Changing a nanobody against a RelE/StbE family toxin

Target, a bacterial type II toxin-antitoxin mRNA interferase: MIIHVHRRFKKRYVKLSPFLREKIDRVIMLFEQTPFAPSLCNHALVGALKDKRAISVTSDIRIIYEMEGEHAVVLFLDVGRHGQVYK

Starting nanobody: QVQLVESGGGLVQAGGSLRLSCAASGRTSSFGPDGWFRQAQGKEREFVATIGPRRGSTYYTNSVKGRFTISRDDATNTVYLQMNSLKPEDTAIYYCAAMEIILDEDDDHKEVIIYWGQGTQVTVSS

A model of the two together, with the target as the first chain:
């Protein structure tokens, strides 16, 4: 799996607390090995985010991503609160 | 290229202790967290513990809190997992992981690279 990071993801990531950034890092480590691990709650999105997917960092914090070739290449698009990243 | 070499696994009786070591070589100055994951037979790989790069903040999965301690020696680039009060449920292949994160605000190229060790077997007999 090759993981790239979109500029929007980076901008939001650096504004999050150190605690949340460390939790995101753990989620990324797990995702790289096991993208469908149950704790990630990985699911496809609909509507304006058609063809994107989400994984859970906390009950409220999500990562939005897209993939090519069955997770051969992944782009992390956005991270943040559920209500913010689904707009 | 980062290489991770794990050691310290083995067979131990329940209630016993083991110390896992993970020596990293080829590591650049771009540091993310280091961590330990495990995979029991027939189960998915699960998170065990991580240690953060800047503050050395530690985090543990609930089932190991109070029993396991992650630490890092920056002088030797070695990460340790001290495992005390071991239970049969802790039986798994333990993998060390190192993350390199290139999240520089001024850098247009952003990648996350995760390096894995080959794993070391920990077996806890009842």
């Amino acid at each position: 799996m090759i993981i790239h990071v979109h500029r929007r993801f980076k901008k939001r990531y650096v504004k999050l607390s150190p605690f949340l950034r460390e939790k995101i890092d753990r989620v990324i480590m797990l995702f790289e090995q096991t993208p469908f691990a149950p704790s990630l709650c990985n699911h496809a999105l609909v509507g304006a985010l058609k063809d994107k997917r989400a994984i859970s960092v906390t009950s409220d914090i999500r990562i939005i991503y897209e993939m090519e070739g069955e997770h051969a290449v992944v782009l992390f698009l956005d991270v943040g609160r559920h209500g913010q990243v689904y707009k | 290229q980062v290489q991770l070499v794990e050691s310290g696994g083995g067979l131990v009786q329940a209630g016993g202790s083991l110390r896992l070591s993970c020596a990293a070589s080829g590591r650049t100055s771009s540091f993310g967290p280091d961590g330990w994951f495990r995979q029991a037979q027939g189960k998915e790989r699960e998170f065990v513990a991580t240690i953060g790069p800047r503050r050395g903040s530690t985090y543990y999965t609930n089932s190991v809190k109070g029993r396991f301690t992650i630490s890092r020696d920056d002088a030797t680039n070695t990460v340790y997992l001290q495992m005390n009060s071991l239970k049969p449920e802790d039986t798994a292949i333990y993998y060390c992981a190192a993350m390199e994160i290139i999240l520089d605000e001024d850098d247009d190229h952003k990648e996350v690279i995760i390096y894995w060790g080959q794993g070391t077997q920990v077996t806890v007999s009842s």

The site combines a target strand (Ile3 to Val5) with helical surfaces that include Lys10, Tyr13 and the stretch from Glu22 to Gln33. The nanobody's CDR3 pairs backbone to backbone with the strand, while its framework leans on the helix around target Met29. Numbering is sequential along each chain, not by an antibody scheme. All structures and outcomes here are computed, with nothing measured at the bench. Each mutant is compared with the parent, the best design up to that point.

As a result of p.Gly52Thr, p.Arg54Leu and p.Leu103Phe, much of the predicted affinity is lost. In the parent, binder Gly52 only grazes target Glu22, and the other two have no consistent contact. The mutant has no reliable placement, and the contacts don't say which change is responsible.

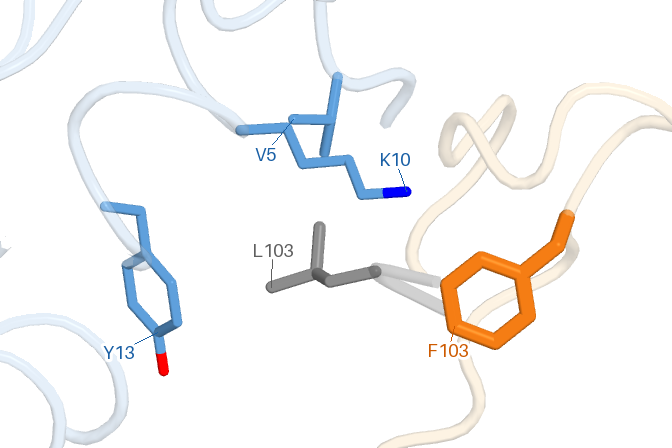
The p.Leu103Phe mutant overlaid on the parent's pose near target Val5, Lys10 and Tyr13, with old side chains gray, new ones orange and target residues blue. Only one of the repeated predictions is pictured each time, with dashes for its possible hydrogen bonds; some don't hold up in repeat predictions, and the text doesn't count them.

Computed for p.Asp104Asn with p.Val112Leu: essentially unaltered binding. Binder position 104 stays off the target. Leu112 keeps the backbone hydrogen bond to target Ile3 and extends to Val5 and Ile28, while binder Tyr59 picks up target Glu22. The added contact brings no clear benefit, so the parent stays.

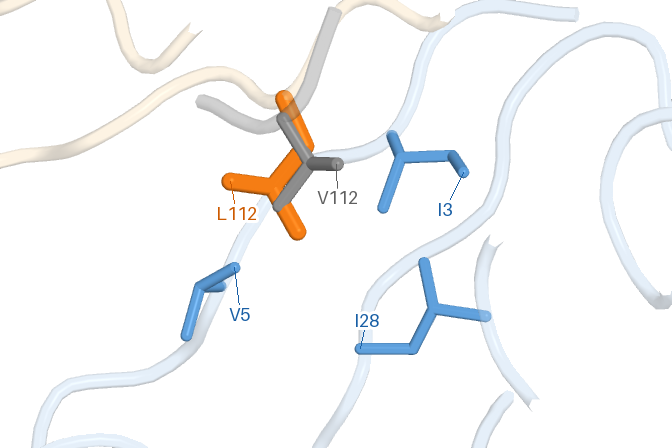
Change p.Val112Leu beside target Ile3, Val5 and Ile28.

For the p.Ile114Arg mutant, predicted binding strength shrinks sharply. Binder Ile114 lies against target Met29 and Glu32, and arginine leaves no dependable pose. Despite the nearby acid, a long charged side chain probably suits the methionine surface poorly.

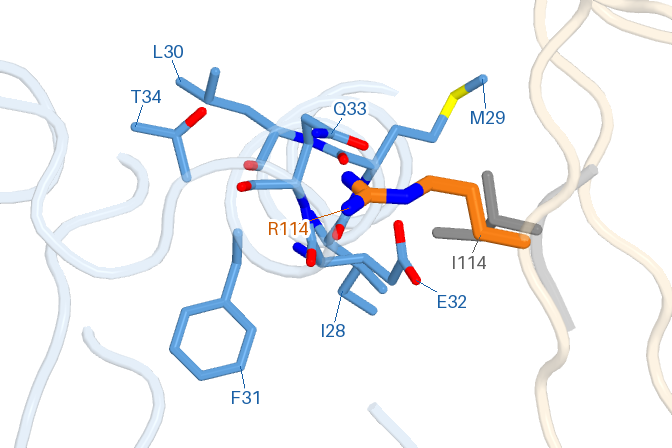
The p.Ile114Arg mutant overlaid on the parent's pose near target Met29 and Glu32.

With p.Ser57Ala, p.Ala97Glu and p.Asp104Ser in place, the nanobody is predicted to bind worse. Binder Ser57 brushes target Glu22, Ala97 brushes target Met29, and Asp104 has no stable partner. The mutant finds no convincing pose, and any of the three could contribute.

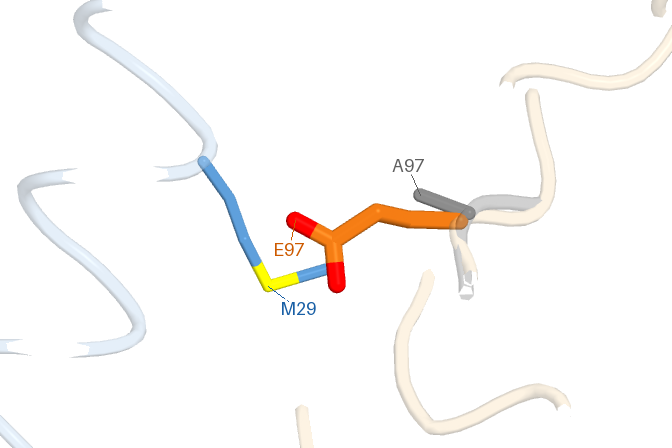
Change p.Ala97Glu overlaid on the parent's pose beside target Met29.

Incorporating p.Met99Tyr and p.Val112Gln is expected to reduce affinity greatly. Binder Met99 rests on target Asp25, Ile28 and Met29, and Val112 on target Ile3. No trustworthy pose survives. A rigid ring and a polar amide could each disrupt this largely greasy patch.

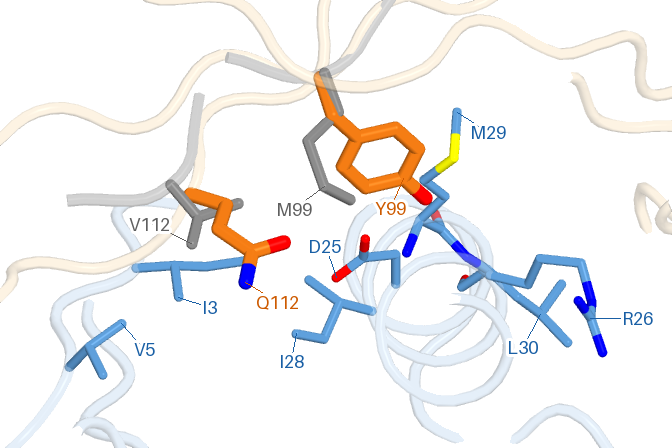
Changes p.Met99Tyr and p.Val112Gln overlaid on the parent's pose near target Ile3, Val5, Ile28 and Met29.

As a result of p.Ala97Glu alone, modelled affinity falls steeply. The complex again becomes uncertain, so this change suffices to cause trouble. Binder Ala97 sits just beside target Met29, likely with little room for a larger, charged group.

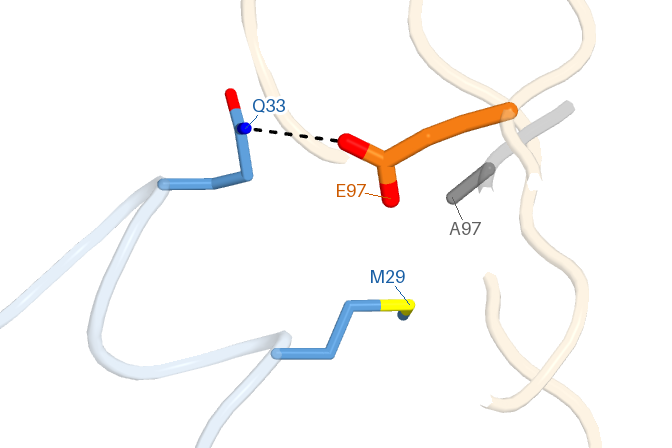
Change p.Ala97Glu near target Met29 and Gln33.

Computed for p.Lys110Asn: tighter binding. Binder Lys110 makes a backbone hydrogen bond with target Val5, but also crowds target Lys10, positive charge against positive charge. Asparagine keeps the bond and leaves Lys10 alone, which plausibly relieves repulsion. This mutant becomes the parent.

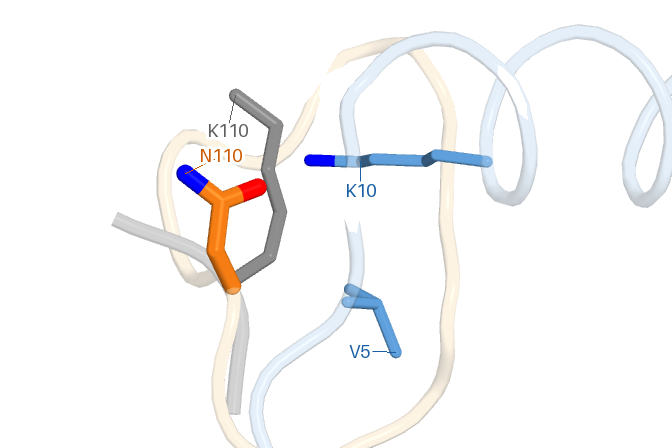
Change p.Lys110Asn beside target Val5 and Lys10.

For the mutant with p.Ser57Tyr and p.Ala98Leu, predicted binding weakens drastically. The small originals only skim the target, Ser57 at its Glu22 and Ala98 at its Met29. Afterwards there is no reliable pose. Added bulk at either spot may be the cause.

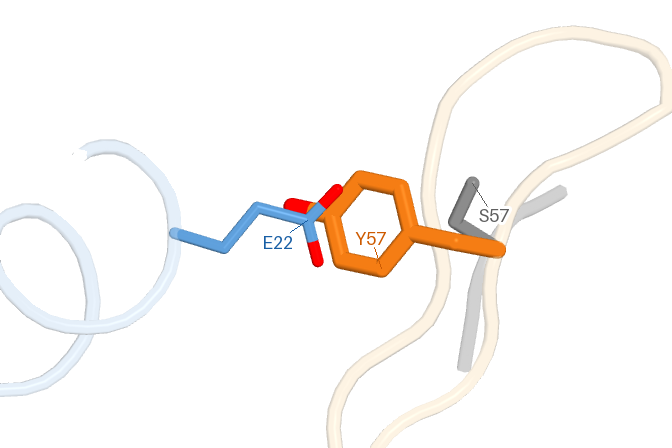
Change p.Ser57Tyr overlaid on the parent's pose beside target Glu22.

With p.Met99Arg and p.Glu105Gln in place, the nanobody is expected to bind far worse. The pair puts a charge against target Ile28 and Met29 and removes an acid that grazes target Lys10. The pose is unresolved. Both mutants replacing binder Met99 fare badly, though neither isolates it.

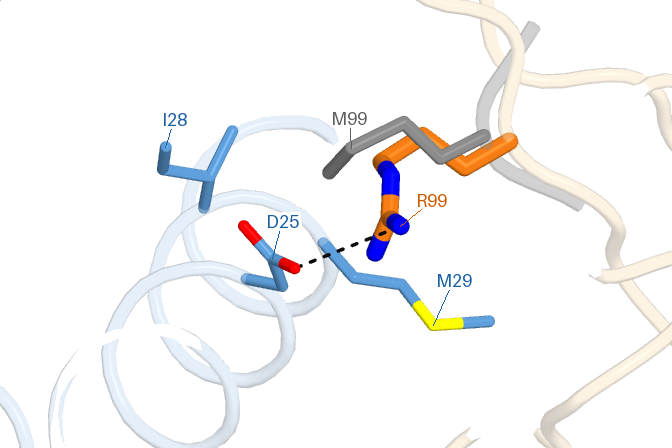
Change p.Met99Arg near target Asp25, Ile28 and Met29.

Incorporating p.Leu103Phe is predicted to boost affinity greatly. In this parent, binder Leu103 touches target Val5 and Tyr13. Phenylalanine keeps both and adds target Lys10 and Val14, its broad ring apparently covering that surface better. It is carried forward. Its earlier poor showing may reflect the accompanying changes or the different parent.

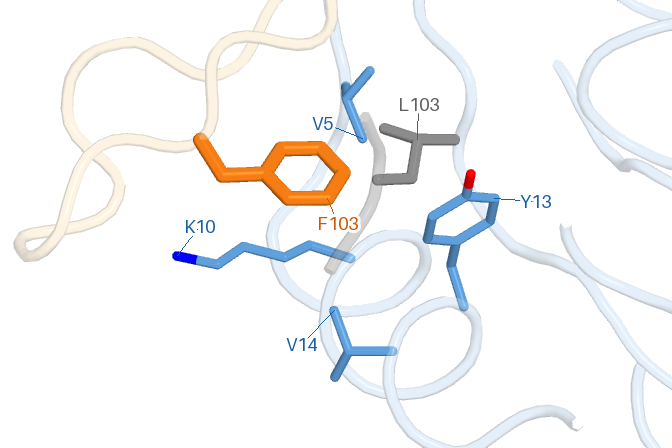
Change p.Leu103Phe with the old binder overlaid on the new pose, near target Val5, Lys10, Tyr13 and Val14.

As a result of p.Phe31Ile and p.Val112Ile, predicted affinity is gained. Binder position 31 has no lasting contact either way. Ile112 retains the pairing with target Ile3 and also reaches Val5, Ile28 and Phe76. Better filling by a strand-friendly branched residue is a likely explanation, though untested alone. Both changes join the parent.

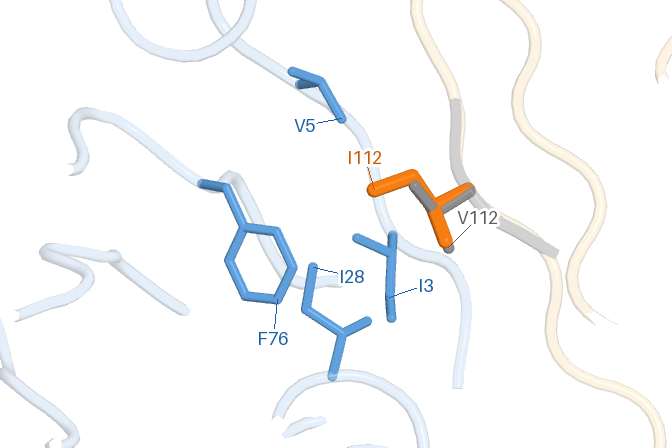
Change p.Val112Ile among target Ile3, Val5, Ile28 and Phe76.

Computed for p.Pro33Ile: about the same binding. Binder Pro33 touches target Asp25 and Met29. Isoleucine adds Glu22 and Arg26, and binder Ala97 settles against target Met29. The new neighbors of position 33 are charged and may offer a hydrocarbon little. Proline stays.

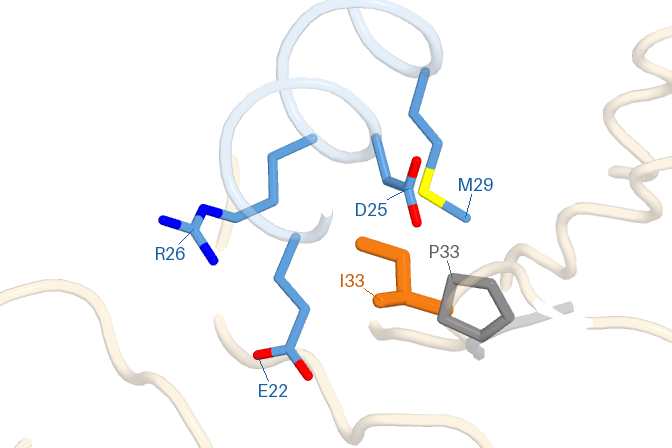
Change p.Pro33Ile beside target Glu22, Asp25, Arg26 and Met29.

For the mutant with p.Tyr59Ile and p.Asn110Phe, modelled binding strength shrinks severely. Binder position 59 loses target Phe19, keeping only Glu22. Phe110 holds the backbone bond to target Val5 and reaches Lys10, while binder Phe103 loses target Val5, Tyr13 and Val14. The two rings may be competing for space.

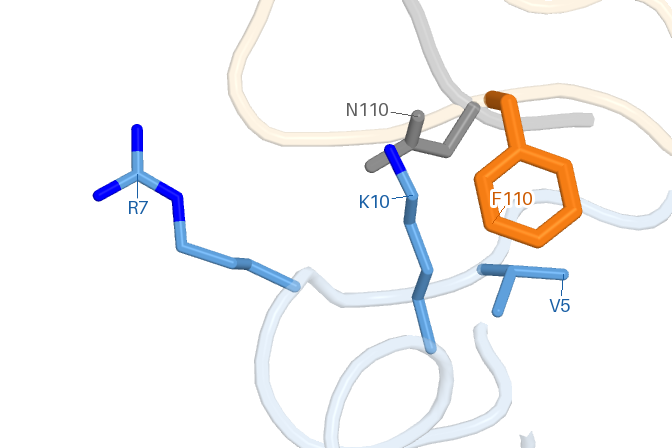
Change p.Asn110Phe near target Val5, Arg7 and Lys10.

With p.Ile101Leu, p.Asn110Phe and p.Ile114Val in place, predicted binding is worse. Binder position 101 loses its faint touch on target Tyr13 and Asp25, while Val114 preserves isoleucine's contacts. Phe110 again meets target Lys10, and binder Phe103 comes off target Val5, Lys10 and Tyr13. That repeat points suspicion at Phe110.

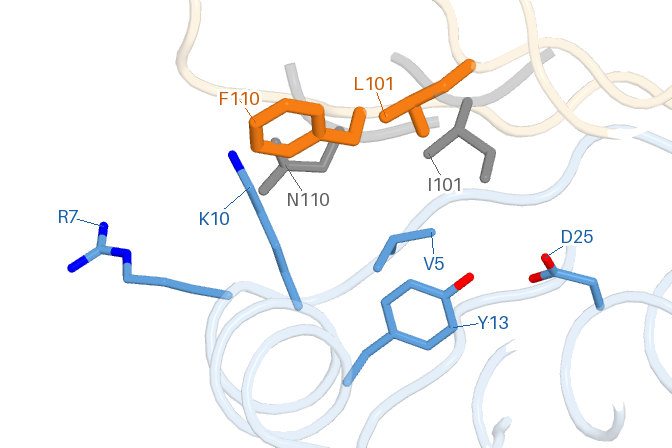
Changes p.Asn110Phe and p.Ile101Leu near target Val5, Lys10, Tyr13 and Asp25.

Incorporating p.Ile112Phe is not expected to alter affinity appreciably. The ring keeps all of isoleucine's contacts and adds target Phe9 and Tyr13. The pocket evidently has room, but further filling earns nothing, so isoleucine remains.

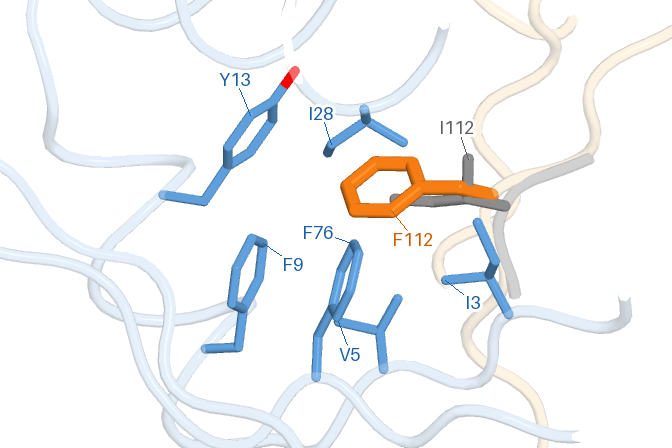
Change p.Ile112Phe among target Ile3, Val5, Phe9, Tyr13, Ile28 and Phe76.

As a result of p.Asn110Gln, computed affinity is lost. The backbone bond to target Val5 persists, but one extra methylene brings the side chain against target Lys10. Lysine, phenylalanine and glutamine all reach that residue, suggesting that length matters here beyond charge.

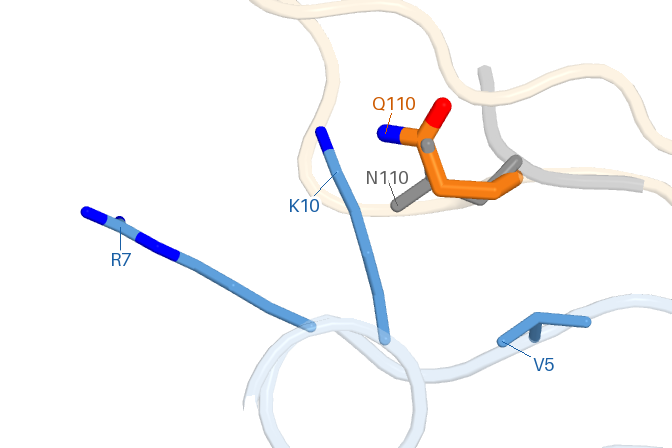
Change p.Asn110Gln near target Val5, Arg7 and Lys10.

Computed for p.Pro33Ile with p.Thr50Lys: roughly unchanged binding. Binder Thr50 hardly reaches target Glu22, whereas lysine lies against it and forms a salt bridge with target Asp25. Binder position 33 meanwhile loses target Asp25 and Met29. Gain and loss may cancel, and the parent stands.

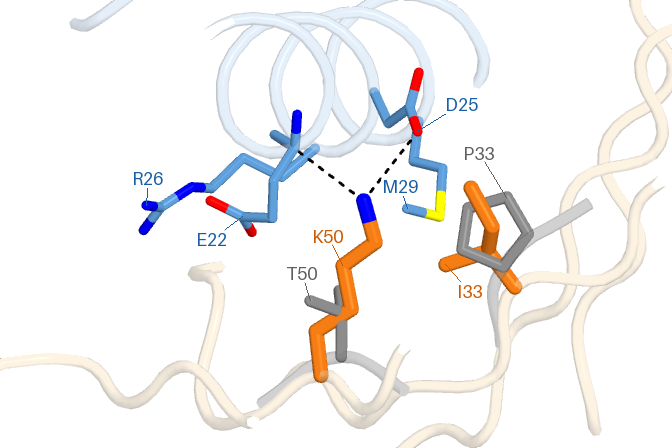
Changes p.Thr50Lys and p.Pro33Ile near target Glu22, Asp25, Arg26 and Met29.

For the mutant with p.Asp104Pro, p.Glu111Ile and p.Ile114Val, predicted binding strength grows. Binder position 104 keeps a backbone hydrogen bond to target Lys10, 111 stays on target His4, and 114 stays on target Met29 and Glu32. These unchanged contacts don't explain the gain. Proline might stiffen the loop and isoleucine favor the strand, but no change is isolated. All three are kept.

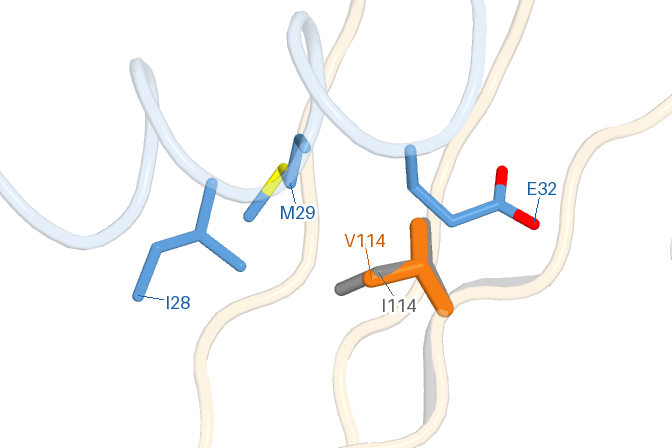
Change p.Ile114Val beside target Ile28, Met29 and Glu32.

That mutant is the best overall, with a confidently modelled interface and far stronger predicted binding than the start. It carries p.Phe31Ile, p.Leu103Phe, p.Asp104Pro, p.Lys110Asn, p.Glu111Ile, p.Val112Ile and p.Ile114Val.

Final nanobody: QVQLVESGGGLVQAGGSLRLSCAASGRTSSIGPDGWFRQAQGKEREFVATIGPRRGSTYYTNSVKGRFTISRDDATNTVYLQMNSLKPEDTAIYYCAAMEIIFPEDDDHNIIIVYWGQGTQVTVSS

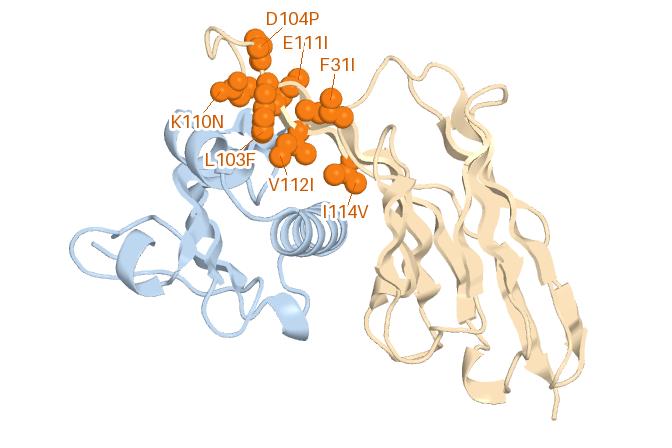
The whole final complex, with the target pale blue, the binder pale orange and side chains that differ from the start as orange spheres.

The predictions favor a CDR3 that pairs with target Ile3 and Val5 through binder positions 112 and 110. They prefer short, neutral asparagine at 110, a hydrophobic residue such as isoleucine at 112, and phenylalanine at 103 against target Val5, Lys10 and Tyr13. Around target Met29, they favor keeping binder Met99, small residues at 97 and probably 98, and valine or isoleucine at 114. In the final model, binder Phe37, Phe47 and Trp116 cover the same helix, Tyr59 meets target Phe19, and Asp107 forms salt bridges with target Arg7 and Lys10, though none is tested alone.

The predictions argue against new charges or bulk beside target Met29, and against long side chains at binder position 110. Extra contact alone, as with isoleucine at binder position 33 or phenylalanine at 112, brings no predicted reward.